# Antibody variants against riboflavin kinase

The surface that this antibody Fv covers on riboflavin kinase from Devosia riboflavina has two main parts. One is a basic helix with a neighbouring strand and loops, facing the heavy chain. The other, facing the light chain, is a loop running into a helix that mixes hydrophobic and acidic side chains.

Target sequence: MGIRLSGCVIHGDKRGRKLGFPTANLSIAPGVELPPDGVYSCIVWLPGQTTHHGATASVGNNPTFDDVKERRVEIYIHDFDGTLYGHELNICLLTRLRDMRRFSGLDDLTGQTERDVAQSRAMLAHHALTGLLP

Starting Fv: VH: QVQLVQSGAEVKKPGASVKVSCKASGYTFTDYKMNWMRQAPGQGLEWMGWINPEYSMYTYADKFQGRVTFTLDTSISTAYMELSRLRSDDTAVYYCAREGDYETYFDYWGQGTLVTVSS VL: DVVMTQSPLSLPVTLGQPASISCRSSQSLLHRYGKTYLHWYLQKPGQSPQLLIYLGSNRASGVPDRFSGSGSGTDFTLKISRVEAEDVGVYYCMQALYWPYTFGQGTKLEIK

This is the structural model for those sequences.
């Protein structure tokens, strides 16, 4: 169905909040193999819940990083405005939407984020995801 | 009470490296990005890049790519800028500045560090 | 890179009189969500720069209300309604919508 990952939220709310896309950074266990770098449409289960939320995730380097040694998972949970710091999330990466790229500035970054989220929502609307469990 | 205190002036020969420190106090160091600027004598300001204490994320202006390195020591709330392969036109006052609330403005600046590069 | 052009570069002003500094950007600084990424700094003689105005028109903490920022798109103005002796220094505009961030050349304000 997709690539299953889990991790604890360690940072993120402050970075995206000013742009309207609060994100969570996930701590992934050492030795877990991450999928290819890119932006993904995904679903997420919040702690203690069996119903999922739609989400948009990036795997790999932040577009503003020059150091490629640490790969990261950042996730924006659609239509969610809560606090997740210190909580464990279970996610399922479904569709790879695009490669990572560098941006020319804040407006370029924001515009691409809007397109990624819109594409993620569209892909999720076409999937039969009922009954999936964490 | 926010304060950024930089290391003292340096005199260097061409080809050497310099490392400038910027010690922060009066705020939670890891909540704010640190930016670096320079100002050649009698000239305007030039942005060099930023470092985010969260995961030591960074960006360098293309002009300095390959010669500049930003690092941190979060245990002592200190940021560092190292510039290598110095040239005479790197003579400048170097500033650190805190970025306010992820909104790209620099609300607090260090006192500046004069780096002189001469043969 | 985005070019920031200030005028005038030298601004002698009589104490108590208004002053106006223009800043023009080679590209629009309006973000698609409506914020304008243009900031103003003052560098007093022998000091580090200090923030005056952020996001086009917001005064930084401790900045007197005789300072105001205005403008849109590519054309911006910093105004001082009544110049005081402490206002002497070099004024810089900075754009931060595009990487790299870029500064204007500076406007030196002096009391004549």
């Amino acid at each position: 169905m997709g690539i299953r990952l889990s991790g604890c939220v360690i940072h993120g709310d402050k970075r995206g909040r000013k742009l309207g896309f609060p994100t969570a950074n996930l701590s992934i266990a050492p030795g877990v193999e991450l999928p290819p770098d890119g932006v993904y449409s995904c679903i997420v289960w919040l702690p203690g819940q069996t119903t999922h939320h739609g989400a948009t995730a990036s795997v790999g380097n932040n577009p503003t990083f020059d150091d490629v040694k640490e790969r990261r998972v950042e996730i924006y949970i659609h239509d969610f405005d809560g606090t997740l710091y210190g909580h464990e999330l279970n996610i399922c990466l479904l569709t790879r939407l695009r490669d990572m790229r560098r941006f020319s500035g804040l407006d370029d970054l924001t515009g691409q984020t809007e397109r990624d989220v819109a594409q993620s929502r569209a892909m999720l609307a076409h999937h039969a995801l009922t009954g999936l469990l964490p | 009470q926010v304060q950024l205190v930089q290391s003292g002036a340096e005199v260097k020969k061409p080809g050497a490296s310099v490392k400038v420190s910027c010690k922060a106090s009066g705020y939670t160091f890891t909540d704010y990005k640190m930016n670096w600027m320079r100002q050649a004598p009698g000239q305007g300001l030039e942005w060099m890049g930023w470092i985010n204490p969260e995961y030591s994320m960074y960006t360098y202006a293309d002009k300095f790519q390959g010669r500049v390195t930003f690092t941190l020591d979060t245990s002592i709330s200190t940021a560092y800028m190292e510039l290598s392969r110095l040239r005479s036109d790197d003579t400048a006052v170097y500033y650190c500045a805190r970025e306010g609330d992820y909104e790209t403005y620099f609300d607090y600046w260090g006192q500046g560090t004069l780096v002189t590069v001469s043969s | 890179d985005v070019v920031m052009t200030q005028s005038p570069l030298s601004l002698p002003v009589t104490l108590g009189q208004p002053a106006s500094i223009s800043c023009r950007s080679s590209q629009s600084l309006l973000h698609r969500y409506g914020k304008t990424y243009l900031h103003w700094y003052l560098q007093k003689p022998g000091q580090s720069p200090q923030l005056l105005i952020y996001l086009g028109s917001n005064r930084a903490s401790g900045v007197p209300d005789r300072f105001s920022g205005s403008g849109s798109g590519t054309d911006f103005t910093l105004k001082i309604s009544r110049v005081e002796a402490e206002d002497v220094g070099v004024y810089y505009c900075m754009q931060a919508l595009y990487w790299p961030y870029t500064f204007g050349q500076g406007t030196k304000l002096e009391i004549k």

Binder residues carry H: or L: for the heavy or light chain, and target residues have no prefix. Numbering is sequential along each chain rather than by an antibody scheme. All structures and effects described here come from computation, not from experiment.

## CDR-L3 and the loop around Ser104

The first step puts methionine in place of L:Trp99, and predicted affinity decreases sharply. The tryptophan lies against Phe103, Ser104 and Gly105, with a main-chain hydrogen bond to the Ser104 backbone. The methionine variant cannot be placed reliably, perhaps because a flexible chain lacks the broad face that supports this loop. Tryptophan stays.

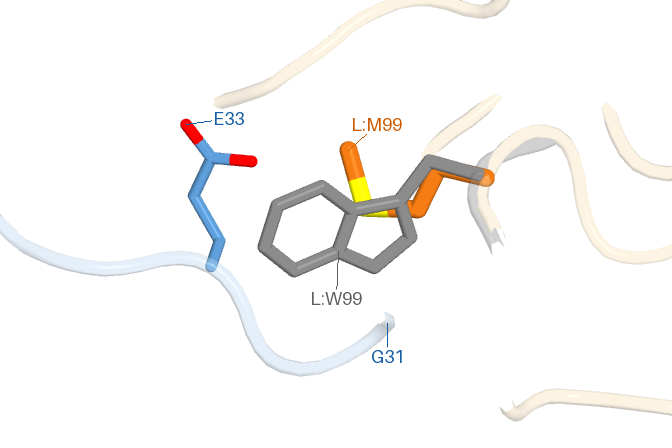
Methionine (orange) in place of L:Trp99 (gray), with target Gly31 and Glu33 (blue) and the old binder overlaid on the new pose. Each close-up shows one of several predicted models, with close polar atoms joined by dashes; only those that persist from model to model count as bonds in the text.

## CDR-H2 beside His11

With leucine in place of H:Glu54, predicted affinity is far lower than for the starting design. The glutamate touches His11 and forms a salt bridge with Arg15. Leucine can offer this basic patch neither charge nor hydrogen bonds, which may be why no convincing complex emerges.

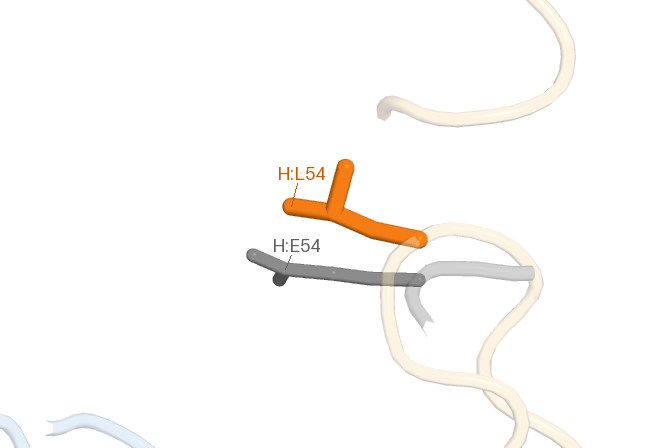
Leucine in place of H:Glu54, with the old binder overlaid on the new pose and no target residue near enough to draw.

Aspartate in place of H:Glu54 increases predicted affinity, giving the best design so far. The shorter acid gives up the Arg15 salt bridge but stays against His11 and now hydrogen-bonds to it. A well-placed polar contact with the histidine seems to be worth more here than the ion pair.

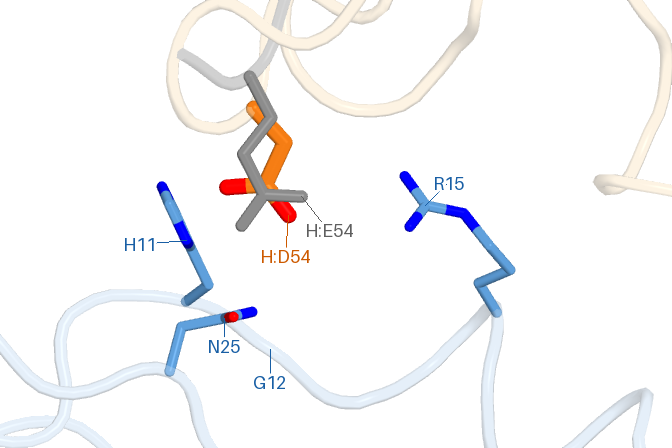
Aspartate in place of H:Glu54, with His11, Gly12, Arg15 and Asn25.

## CDR-L1 on the acidic helix

Histidine in place of L:Arg32 is predicted to be very harmful. The arginine lies along Thr110 and Gly111, hydrogen-bonds to Asp107, and forms salt bridges with both Asp107 and Glu114, despite the nearby positive charge of Arg115. Histidine, shorter and mostly neutral, probably cannot span the two acids, and the variant's pose is uncertain.

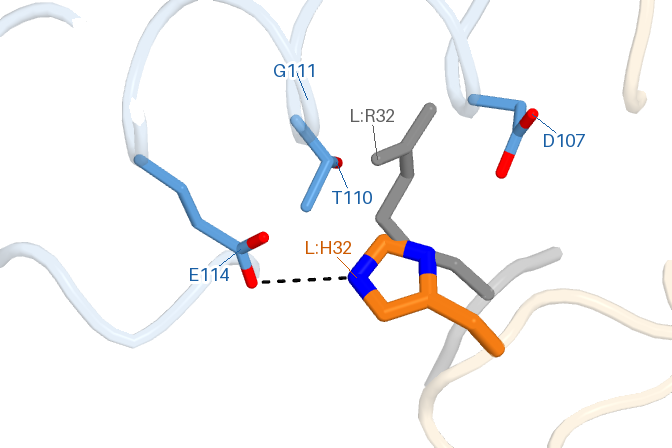
Histidine in place of L:Arg32, with Asp107, Thr110, Gly111 and Glu114.

Next door, tyrosine in place of L:His31 leaves predicted affinity much lower. The histidine nestles against Leu106, Asp107 and Thr110 and hydrogen-bonds to the threonine. The larger ring may not fit, though there is no trustworthy model of the variant to confirm that. Both CDR-L1 edits are dropped.

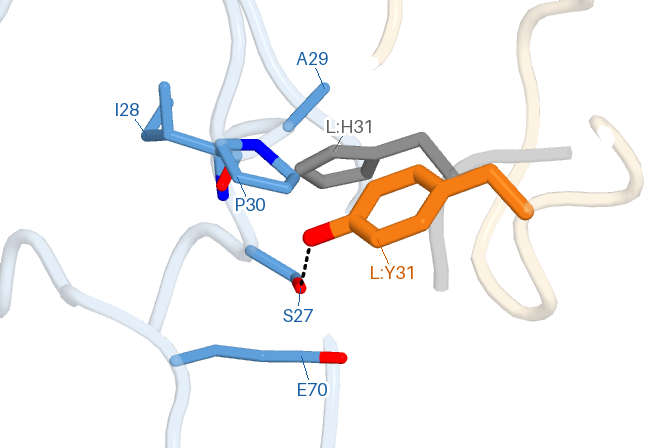
Tyrosine in place of L:His31, with Ser27, Ile28, Ala29, Pro30 and Glu70, and the old binder overlaid on the new pose.

## CDR-H2 near Arg72, and CDR-L3 near Leu106

Predicted affinity decreases with phenylalanine in place of H:Tyr55, so the edit is set aside. The tyrosine rests on His11, whereas the phenylalanine meets Arg72, Val73 and Glu74 in a shifted pose. The Lys14 salt bridge passes from H:Asp31 to H:Asp54, and H:Met57 loses Phe65 and Arg72. The rearrangement apparently costs more than the new packing returns.

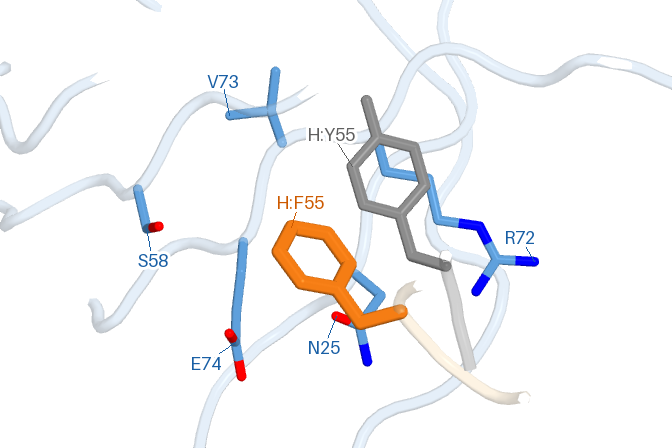
Phenylalanine in place of H:Tyr55, with Arg72, Val73 and Glu74, and the old binder overlaid on the new pose.

The next step combines glutamate in place of H:Tyr55 with threonine in place of H:Tyr58. Predicted affinity is higher, and both are carried forward. The glutamate keeps the His11 contact and adds a hydrogen bond from its backbone to Arg72, although it sits near the like charges of Asp13 and Glu74. Position H:58 trades packing against Asp67 for a backbone-to-backbone hydrogen bond with Asp66. The main-chain bonds may explain the gain, but neither edit can be credited alone.

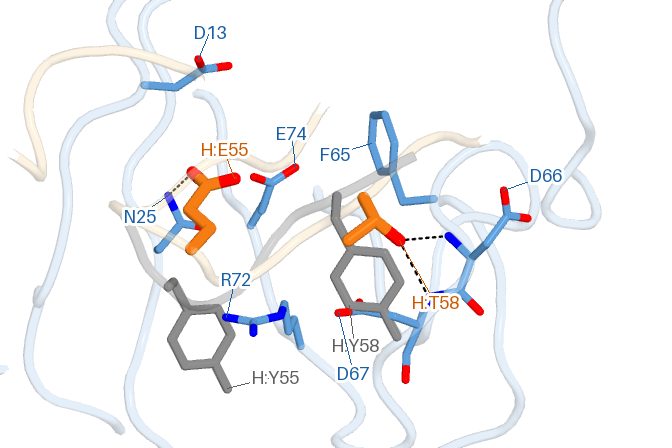
Glutamate in place of H:Tyr55 and threonine in place of H:Tyr58, with Asp13, Asp66, Asp67, Arg72 and Glu74.

Asparagine in place of H:Asp54, together with methionine in place of L:Leu97, is predicted to be harmful, and neither is kept. Asparagine loses the side-chain hydrogen bond to His11 and bonds to the Gly12 backbone instead. Methionine reproduces leucine's backbone bond with Leu106 and its contact with Asp107. Elsewhere, CDR-H2 gains contacts while L:Tyr33 loses Leu19. The missing acid is a plausible cause, but the pairing leaves that open.

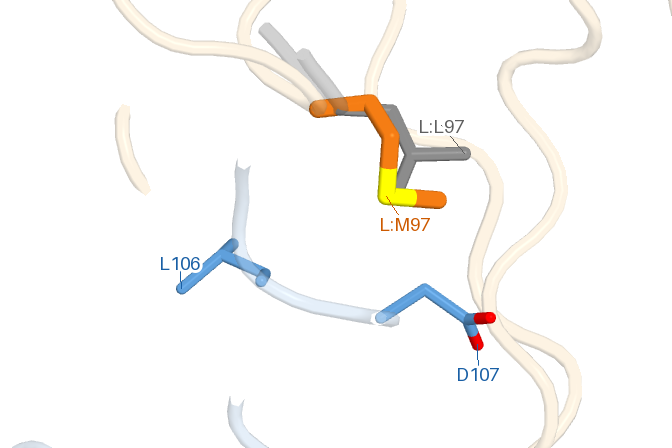
Methionine in place of L:Leu97, with Leu106 and Asp107.

With phenylalanine in place of H:Asp54 and tyrosine in place of H:Glu55, predicted affinity is far lower than for the best design so far. The old residues hydrogen-bond to His11 and Arg72, while the aromatic pair yields no dependable pose. Tyrosine is accommodated at H:55 in earlier designs, so suspicion falls on phenylalanine, hydrophobic like the leucine tried at H:54, though this step does not isolate it.

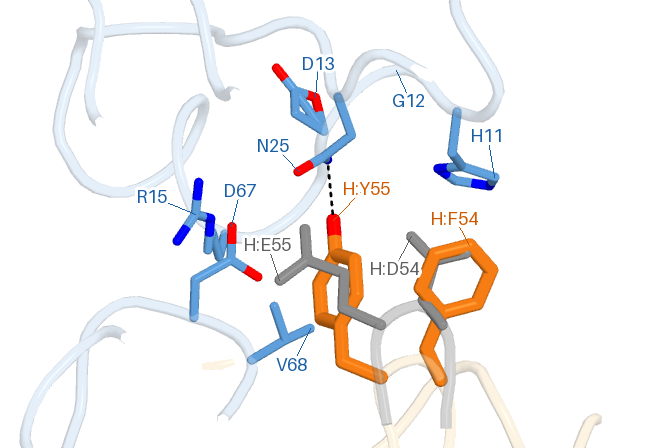
Phenylalanine in place of H:Asp54 and tyrosine in place of H:Glu55, with His11, Gly12, Asp13 and Arg15.

## The heavy chain around Arg15

Arginine in place of H:Glu99 decreases predicted affinity steeply. The glutamate has no persistent target contact at this stage, and the variant's placement is unreliable, so contacts do not explain the result. Reversing a charge near the basic helix may well repel Arg15.

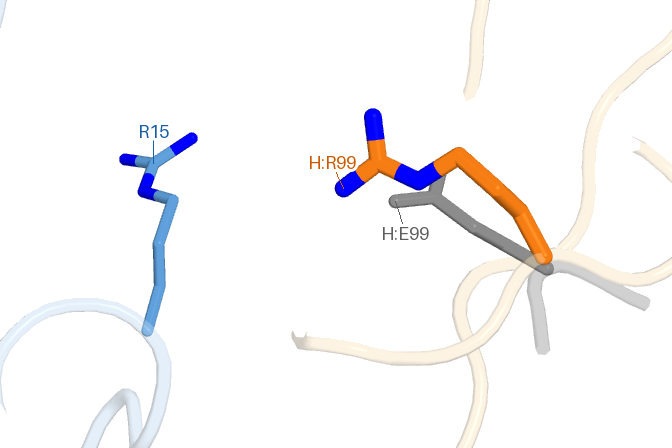
Arginine in place of H:Glu99, with Arg15.

Tyrosine in place of H:Lys33 and glycine in place of H:Met57 are together predicted to be helpful, and both join the best design so far. The lysine makes no lasting contact, whereas the tyrosine leans against Arg15. Glycine gives up the methionine's contact with Phe65. Swapping a positive charge for a ring beside an arginine makes chemical sense, but the glycine may also contribute by freeing the loop's backbone.

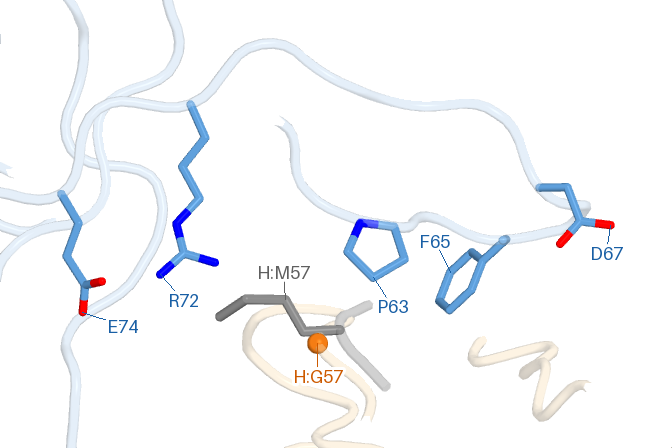
Glycine in place of H:Met57, with Pro63, Phe65, Asp67, Arg72 and Glu74.

Predicted affinity is lower with tryptophan in place of H:Thr104. The threonine only grazes Leu106, while the indole presses against Arg15, Lys18, Leu19 and Leu106. However, H:Asp101 loses its salt bridge to Lys18, and L:Arg32 loses its contact with Gly111 and its bond to the Asp107 backbone. The added bulk seems to disturb interactions more valuable than those it brings.

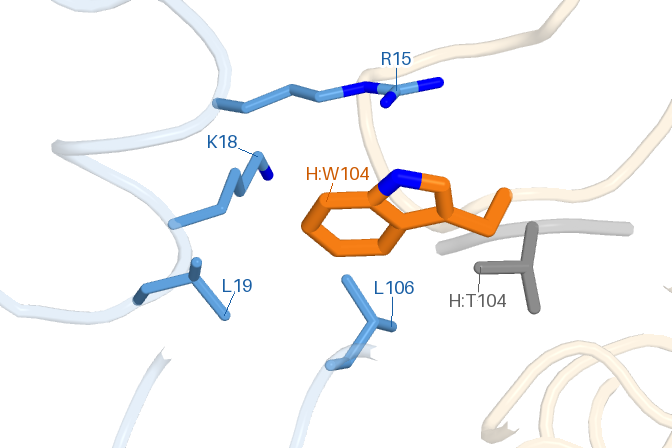
Tryptophan in place of H:Thr104, with Arg15, Lys18, Leu19 and Leu106.

With glutamine in place of H:Thr104, predicted affinity increases slightly, and the edit is kept. Glutamine settles against Arg15, and L:Trp99 gains contact with Leu109. The salt bridge from H:Glu103 to Lys18 and the contact of L:Tyr98 with Ser104 are lost, which may be why the margin is small.

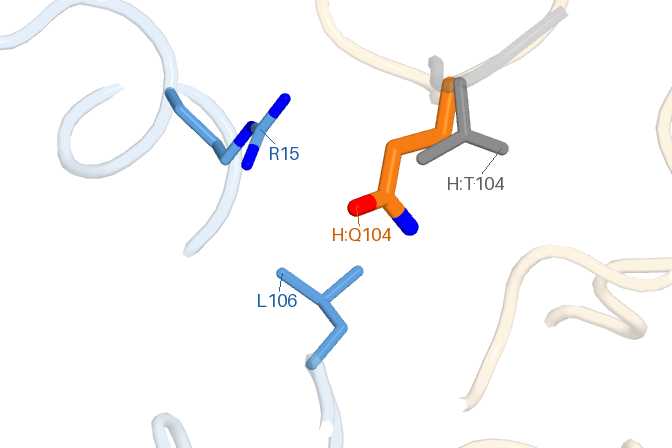
Glutamine in place of H:Thr104, with Arg15 and Leu106.

## CDR-L1 beside Leu106

Phenylalanine in place of L:Tyr37 is predicted to be slightly harmful, so tyrosine stays. Either ring touches Leu106, leaving no local explanation. Farther off, H:Asp54 loses its hydrogen bond to His11, the Lys18 salt bridge passes from H:Asp101 to H:Glu103, and L:Lys35 comes near the like charge of Lys18.

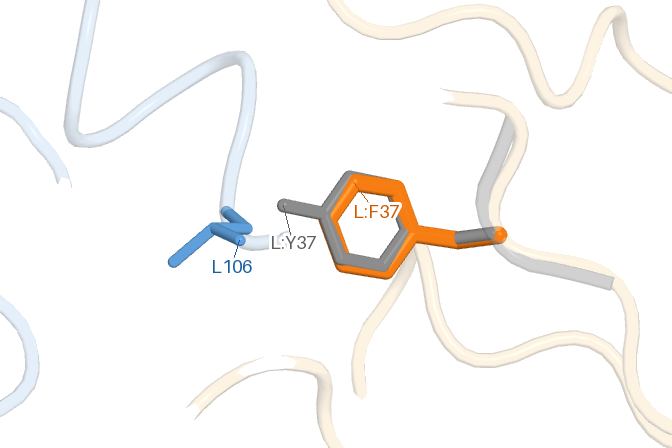
Phenylalanine in place of L:Tyr37, with Leu106.

## The whole interface

The best design overall carries H:Tyr33, H:Asp54, H:Glu55, H:Gly57, H:Thr58 and H:Gln104, and its predicted affinity is far higher than that of the start.

Final Fv: VH: QVQLVQSGAEVKKPGASVKVSCKASGYTFTDYYMNWMRQAPGQGLEWMGWINPDESGTTYADKFQGRVTFTLDTSISTAYMELSRLRSDDTAVYYCAREGDYEQYFDYWGQGTLVTVSS VL: DVVMTQSPLSLPVTLGQPASISCRSSQSLLHRYGKTYLHWYLQKPGQSPQLLIYLGSNRASGVPDRFSGSGSGTDFTLKISRVEAEDVGVYYCMQALYWPYTFGQGTKLEIK

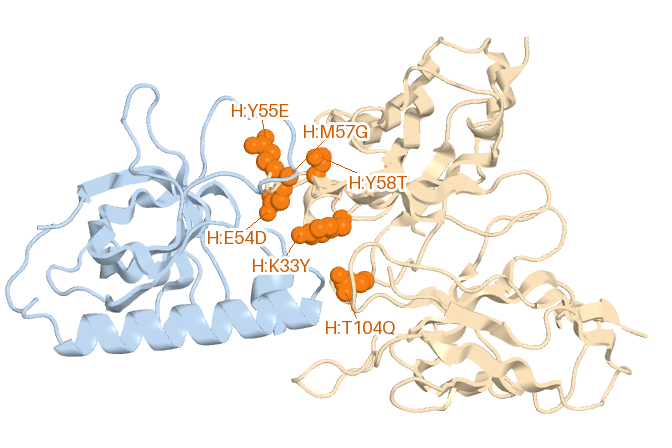
The final complex, with the target pale blue, the binder pale orange and side chains that differ from the start as orange spheres.

Against the basic helix, the predictions favor acids: H:Asp31 pairs with Lys14, H:Glu99 now with Arg15, and H:Asp101 with Lys18. The rings of H:Tyr33, H:Trp50 and H:Tyr102 surround Arg15, along with the slimmer H:Gln104. His11 is best matched by a short acid at H:54, beside the backbone bond from H:Glu55 to Arg72.

On the light-chain side, they favor tryptophan at L:99 over the Ser104 loop, histidine at L:31 against Thr110, arginine at L:32 between Asp107 and Glu114 and, mildly, tyrosine at L:37. They argue against hydrophobic side chains at H:54, a positive charge at H:99, and bulk at H:104 that adds packing at the expense of polar contacts.